The target is Ribonuclease P protein component 4, from unclassified Candidatus Micrarchaeota.

Target sequence: MQKRRDSKITIVVRERVEILLSEAHKIAKSNLVRAKRYIKLARRLAEKYRVRFTRVQKMHFCKKCNTPFVPGHNVKIGFDLRAHQIIYECKNCRAVIKFPYKKRKLHKQ

Starting minibinder sequence: EEEKEEVKVILRIMLELLKNGELSLSKFFGVVLDMIMDYLDDKGLLERVKKLYEKVKNSDSKEEKIKTAEEAVKMMMEALKKQ

Modelled complex:
């Protein structure tokens, strides 16, 4: 996968996405409905401008129901040592999401 | 860079899960050792972390287990910084 050149718009969009994700996590325990709305807005913004979420960002919300993940609260996290994977189970919608913790082949850094 | 940040986030999550009883000590160290082999390729660090686990794996003290796990994460963080 080829590394993209950042435009001024892409930089601004990444900043806005990060702000929305941060705001969602601040209220995840106290106002889940609004928190999910912030995640939904961040995803729509990223999609509109074709900005990819980093894996770290993806680990912080449920891609199925937009729940901001708070370990110990709304997500069950397990590890599969054979597959070298972290396994998330969203407690809100029961989606299962897997993330590798094995070094990936990079096309370009 | 990005991979190093991923490892750091995973390590922080693992410590939190260990502290709240949602991750066993054996799985914690299993993942840490896998990460050393895969991301760091540092045999000296691998052996040091193995010794930490062997020292504490049969301990009756949850506090000692958590302290040792925190030490292992600190060593990982320092090794990642040097790369």

The structures and binding effects described here are inferred by computation, and none has been measured.

## Mutant 1

What happens if the binder's Glu6 is changed to Gln, Val9 to Ile and Glu16 to Asp?

Prediction: The mutant ranks lower, so the starting design remains the parent sequence. Gln6 trades a salt bridge with target Arg55 for a hydrogen bond, leaves target Val56, and reaches target Met59 and Pro100. Ile9 still rests on target Val56, while the shorter Asp16 loses a faint contact with target Pro71. No single mutation can be blamed.

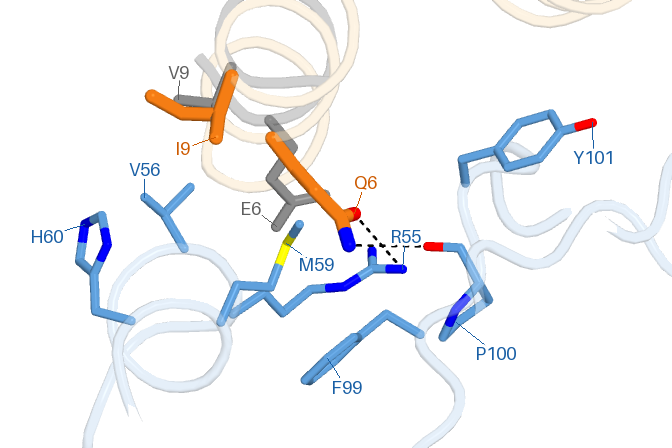
Glu6 to Gln and Val9 to Ile near target Arg55, Val56, Met59 and Pro100, with old side chains gray, new ones orange and target residues blue. In every panel, a dashed line is a polar contact in that particular model; the text counts only contacts that most of the models share.

## Mutant 2

How does the binder fare with Glu3 to Gly, Met35 to Phe and Tyr39 to His?

Prediction: It is expected to be a weaker binder and is set aside. Tyr39, in the second helix, lies along target Tyr101, Lys102 and Lys103 and hydrogen bonds to their backbone, whereas His39 here only grazes Tyr101. Phe35 meets target Tyr101 as methionine does. Gly3 has no lasting contact and may loosen the first helix, so the cost need not come from histidine itself.

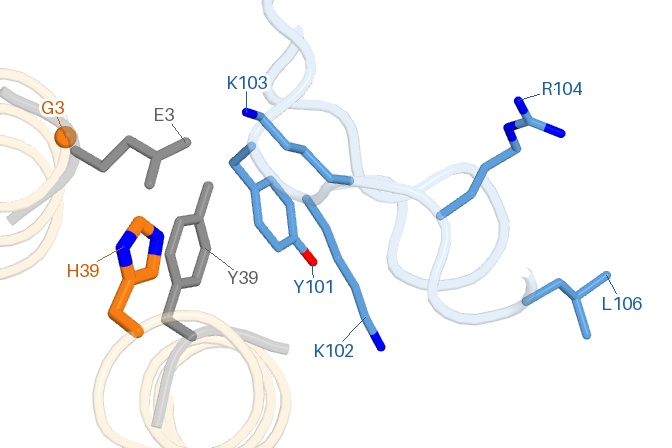
Tyr39 to His and Glu3 to Gly beside target Tyr101 through Arg104.

## Mutant 3

What does Ile13 to Leu do in the binder's first helix?

Prediction: This mutation is predicted to boost binding and joins the parent sequence. Leu13 keeps isoleucine's contact with target Ile77 and adds target Pro71, while nearby binder Leu17 picks up target Phe79. Leucine is the same size as isoleucine but branches farther from the backbone, which probably fits this nonpolar patch better.

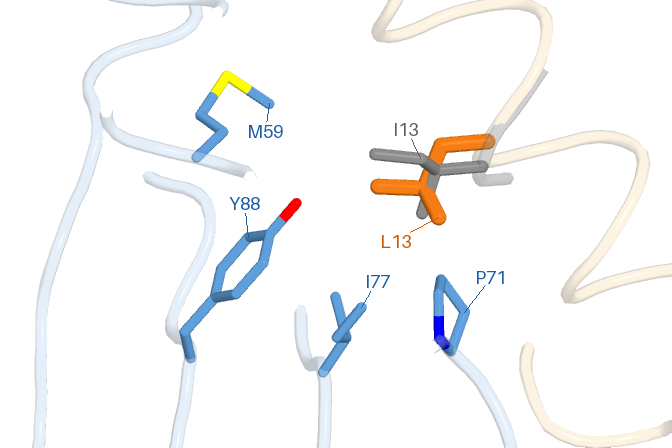
Ile13 to Leu among target Met59, Pro71, Ile77 and Tyr88.

## Mutant 4

What follows from changing the binder's Glu3 to Lys and Lys65 to Gln?

Prediction: The pair is computed to be unfavorable and is dropped. Position 3 loses a light contact with target Lys103, and position 65, in the fourth helix, holds no target contact in either form. Putting a positive charge near the target's lysine- and arginine-rich loop is a plausible cause.

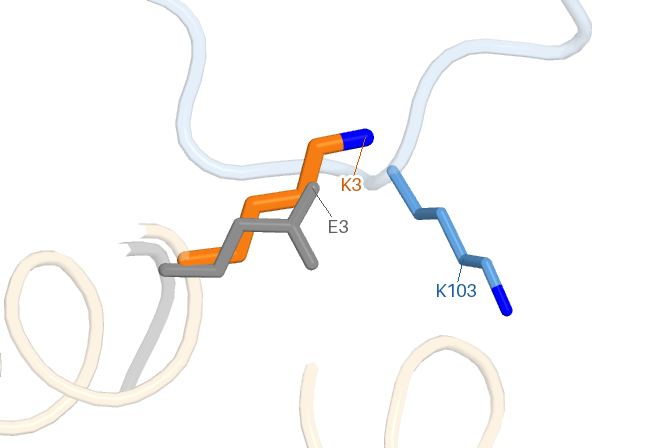
Glu3 to Lys with target Lys103.

## Mutant 5

How do Glu6 to Met and Leu17 to Tyr affect the binder?

Prediction: They are predicted to diminish binding greatly, and neither is kept. Met6 touches target Arg55 and Met59 but gives up the salt bridge and target Val56. Tyr17 retains target Ile77 and loses target Phe79, and binder Asp34 no longer hydrogen bonds to target Tyr101. The bulky ring may fit poorly where leucine sits, though its effect is not isolated.

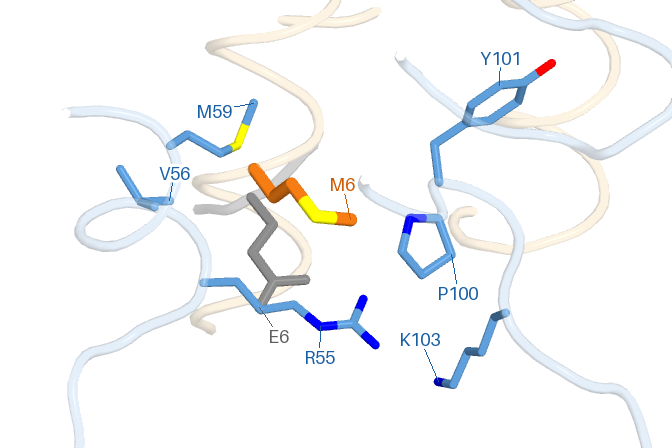
Glu6 to Met near target Arg55, Val56 and Met59.

## Mutant 6

What if the binder carries Glu2 to Met and Glu6 to Asp?

Prediction: This mutant ranks lower, and the parent sequence stands. Met2 leaves target Thr54 and only brushes target Arg55. Asp6 keeps the negative charge and the contact with target Val56, but is apparently too short to pair with Arg55. Binder Leu17 also slips off target Phe79.

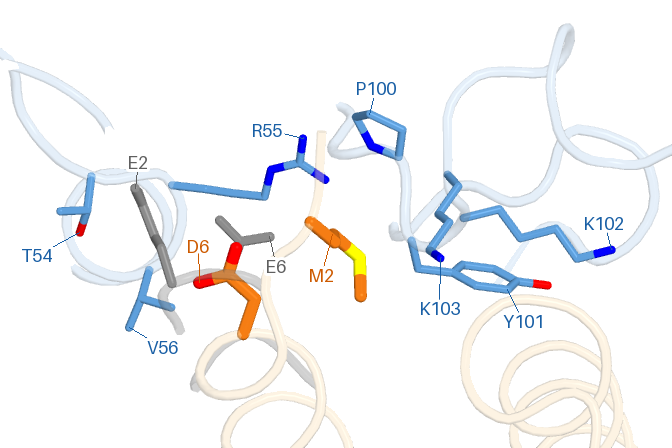
Glu6 to Asp and Glu2 to Met beside target Thr54, Arg55 and Val56.

## Mutant 7

What comes of Glu16 to His, Leu23 to Gln and Asp34 to Glu in the binder?

Prediction: A far weaker binder is expected, so all three are discarded. The mutant cannot be placed reliably on the target, leaving its contacts unknown. In the parent sequence, Glu16 skims target Pro71, the loop residue Leu23 covers target Phe79, and Asp34 meets target His84 and hydrogen bonds to target Tyr101. A polar glutamine or a longer acid could disturb these last sites.

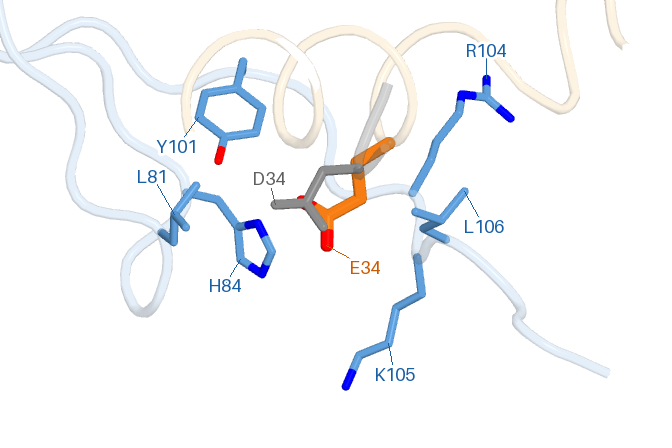
Asp34 to Glu with target Leu81, His84 and Tyr101.

## Mutant 8

Where does the binder stand after Glu5 to Gln and Asp38 to Glu?

Prediction: It ranks about level with the parent sequence, which is retained. Position 5 makes only glancing contact with target Val56 either way. Asp38 just reaches target His84 and Lys102, and the longer Glu38 settles against Lys102 without an evident benefit.

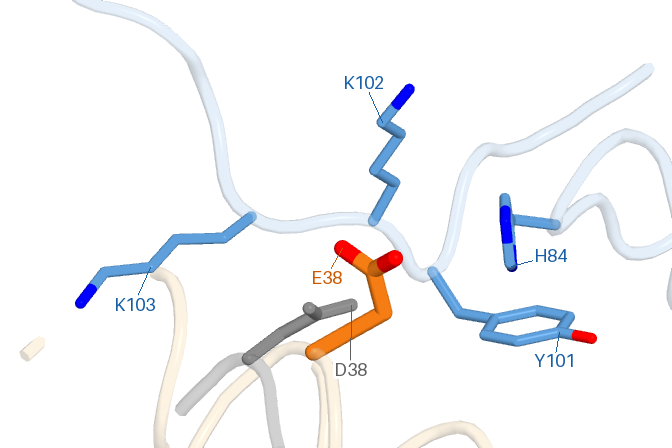
Asp38 to Glu near target His84, Tyr101 and Lys102.

## Mutant 9

What is the effect of the binder mutations Glu22 to Ser, Leu33 to Ala and Thr68 to Val?

Prediction: They are predicted to be harmless, but bring no gain and are not adopted. Ser22 loses a marginal contact with target Gly72. Positions 33 and 68 do not engage the target before or after, which likely explains the tolerance.

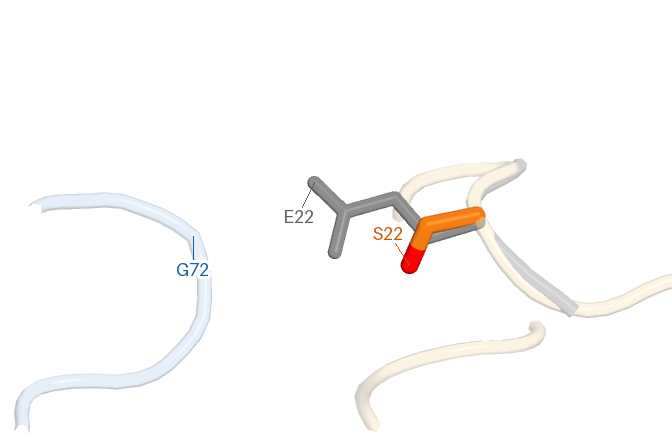
Glu22 to Ser with target Gly72.

## Mutant 10

How does the binder respond to Glu2 to Thr, Met14 to Phe and Lys27 to Leu?

Prediction: The combination is computed to be highly unfavorable and is rejected. No dependable bound arrangement emerges. In the parent sequence, Glu2 rests on target Thr54, Met14 presses against target Phe79, and Lys27 hydrogen bonds to that residue's backbone while touching target Leu81. A rigid ring replacing the flexible Met14 might crowd Phe79, but this is conjecture.

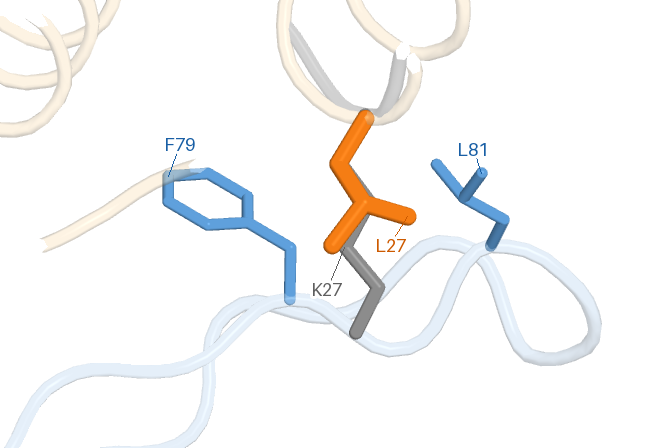
Lys27 to Leu beside target Phe79 and Leu81, with the mutant laid onto the pose of the parent sequence.

## Mutant 11

What about Glu6 to Asp together with Leu17 to Arg in the binder?

Prediction: This pair is predicted to be very harmful and is left behind. Its position on the target is too uncertain to read contacts from. Leu17 normally lies on target Ile77 and Phe79, a greasy surface ill suited to a charge. Asp6 accompanies a smaller setback in mutant 6, so Arg17 is the likelier source of the extra damage.

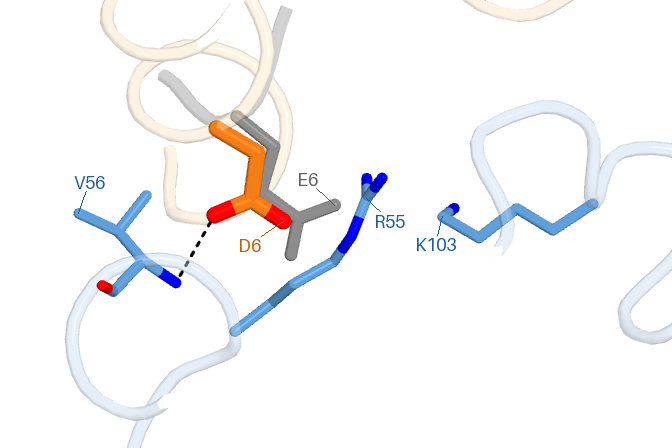
Glu6 to Asp with target Arg55, Val56 and Lys103.

## Mutant 12

What does the binder mutation Lys27 to Met do alone?

Prediction: Binding is expected to stay about the same, and lysine is kept. Met27 gives up the hydrogen bond to the backbone of target Phe79, but lies against that residue and still touches target Leu81. Nonpolar contact from a similarly long, flexible chain seems to compensate.

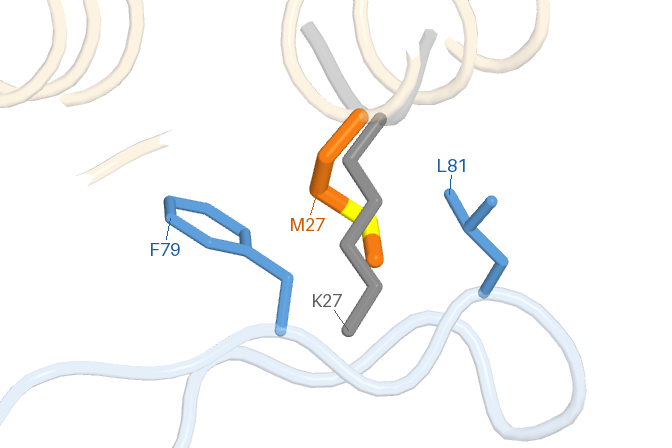
Lys27 to Met beside target Phe79 and Leu81.

## Mutant 13

How does Asp38 to His play out in the binder's second helix?

Prediction: It is predicted to diminish binding and is not carried forward. His38 sits more firmly on target His84 but loses the light touch on target Lys102, and binder Tyr39 loses its hydrogen bond to the backbone of target Lys103. Yet the first helix gains contacts with target Arg55 and Met59, so the contacts do not clearly explain the decline.

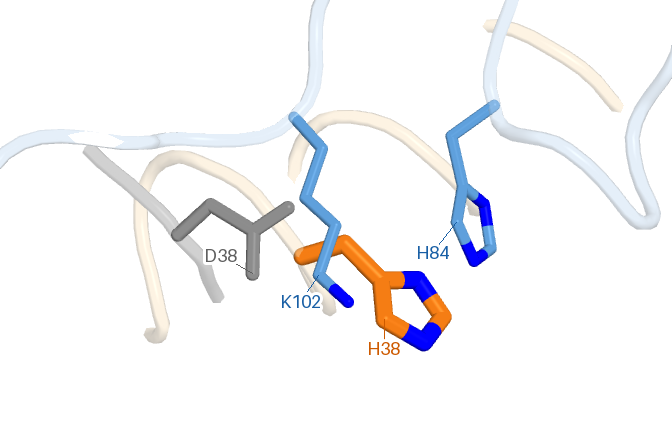
Asp38 to His with target His84 and Lys102.

## Mutant 14

What results from Val32 to Leu and Asp38 to Leu in the binder?

Prediction: The mutant is expected to be a stronger binder and becomes the parent sequence. Leu38 nestles against target His84, Tyr101 and Lys102, where aspartate makes little contact. Their rings and the lysine's carbon chain plausibly suit a hydrophobic partner, even though binder Tyr39 again loses its bond to target Lys103. Position 32 stays off the interface but could contribute through the binder's fold.

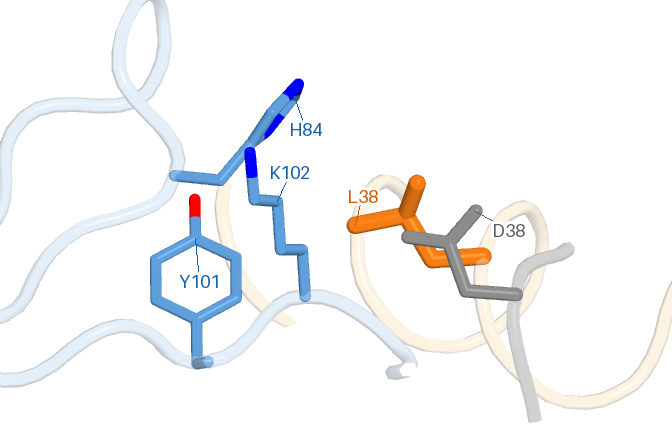
Asp38 to Leu among target His84, Tyr101 and Lys102.

## Mutant 15

What happens with Glu3 to Asp, Asn20 to Ile and Tyr39 to His in the binder?

Prediction: Together they are predicted to be helpful, and all enter the parent sequence. Asp3 leaves target Lys103, keeps the hydrogen bond to the backbone of target Arg104, and adds a salt bridge to it. Position 20 stays at the fringe of target Pro71 and Gly72. His39 still bonds to the backbone of target Tyr101 and lies along target Lys102 and Lys103, though its bond to Lys102 is gone. The new charge pair may help, but the credit cannot be divided. His39 also appears in the lower-ranking mutant 2, so its setting probably matters.

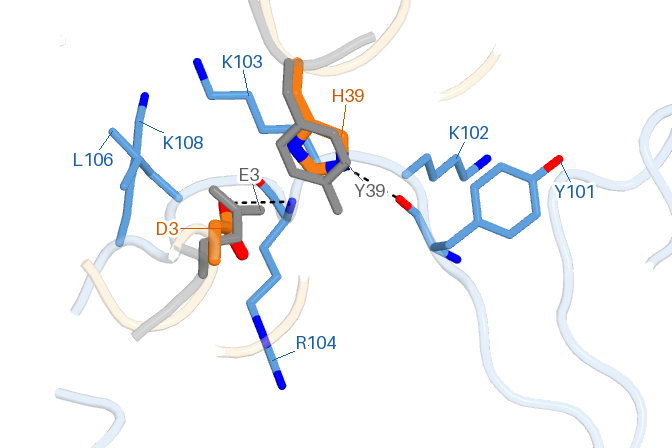
Tyr39 to His and Glu3 to Asp beside target Tyr101 through Arg104.

## Mutant 16

How does the binder take Glu16 to Phe, Lys27 to Phe and Leu38 to Tyr?

Prediction: It ranks far lower, and the parent sequence is unchanged. Phe16 still meets target Pro71, and Phe27 stays on target Phe79 and Leu81 without lysine's hydrogen bond. Tyr38 holds target Lys102 but loses His84 and Tyr101, while binder Asp3 loses its backbone bond to target Arg104. The larger rings may keep the helices from seating closely.

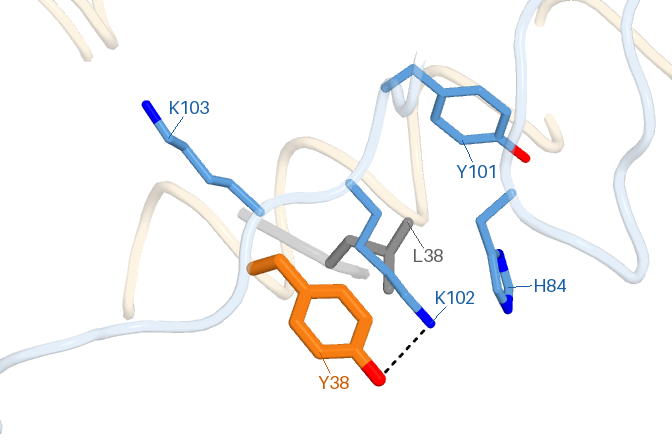
Leu38 to Tyr near target His84, Tyr101 and Lys102.

## Mutant 17

What does Glu6 to Leu do to the binder by itself?

Prediction: The mutation is computed to be roughly neutral, and glutamate stays. Leu6 keeps target Val56 but cannot form Glu6's salt bridges with target Arg55 and Arg104. Binder Asp3 now pairs with Arg55 and binder Glu2 leans on it, perhaps making up the difference. A salt bridge from position 6 therefore appears dispensable in this setting.

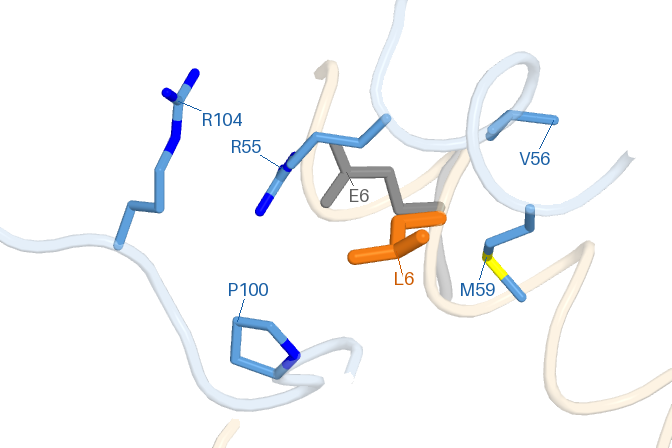
Glu6 to Leu with target Arg55, Val56 and Arg104.

## What does this target want from a binder?

The best design is mutant 15, which ranks far higher than the start. It carries Glu3 to Asp, Ile13 to Leu, Asn20 to Ile, Val32 to Leu, Asp38 to Leu and Tyr39 to His, and its interface is predicted with confidence.

Final sequence: EEDKEEVKVILRLMLELLKIGELSLSKFFGVLLDMIMLHLDDKGLLERVKKLYEKVKNSDSKEEKIKTAEEAVKMMMEALKKQ

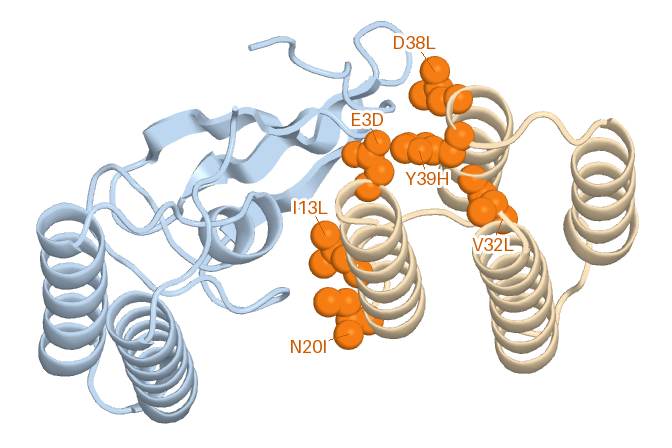
The final complex, with the target pale blue, the binder pale orange and side chains that differ from the start as orange spheres.

The predictions favor a hydrophobic center of aliphatic and flexible side chains. Binder Leu13 and Leu17 cover target Pro71, Ile77 and Phe79, with binder Met14, Leu23 and Val31 also gathered around Phe79. Binder Val9 meets target Val56, and binder Ile10 and Met35 meet target Tyr101. Leu13 is the only gain shown in isolation, while Leu38, against target His84, Tyr101 and Lys102, is favored as part of a pair.

Around this center, the favored design places acidic Asp3 and Glu6 by the target's arginines, with hydrogen bonds from Asp34 to target His84 and Tyr101 and from His39 to the backbone of Tyr101. Binder position 6 also accepts leucine, and position 27 takes lysine or methionine.

The predictions disfavor histidine at binder position 38. With less certainty, because the mutations come in groups, they also argue against aromatic rings at 14, 17, 27 and 38, arginine at 17, glutamine at 23, aspartate at 6, and lysine or glycine at 3.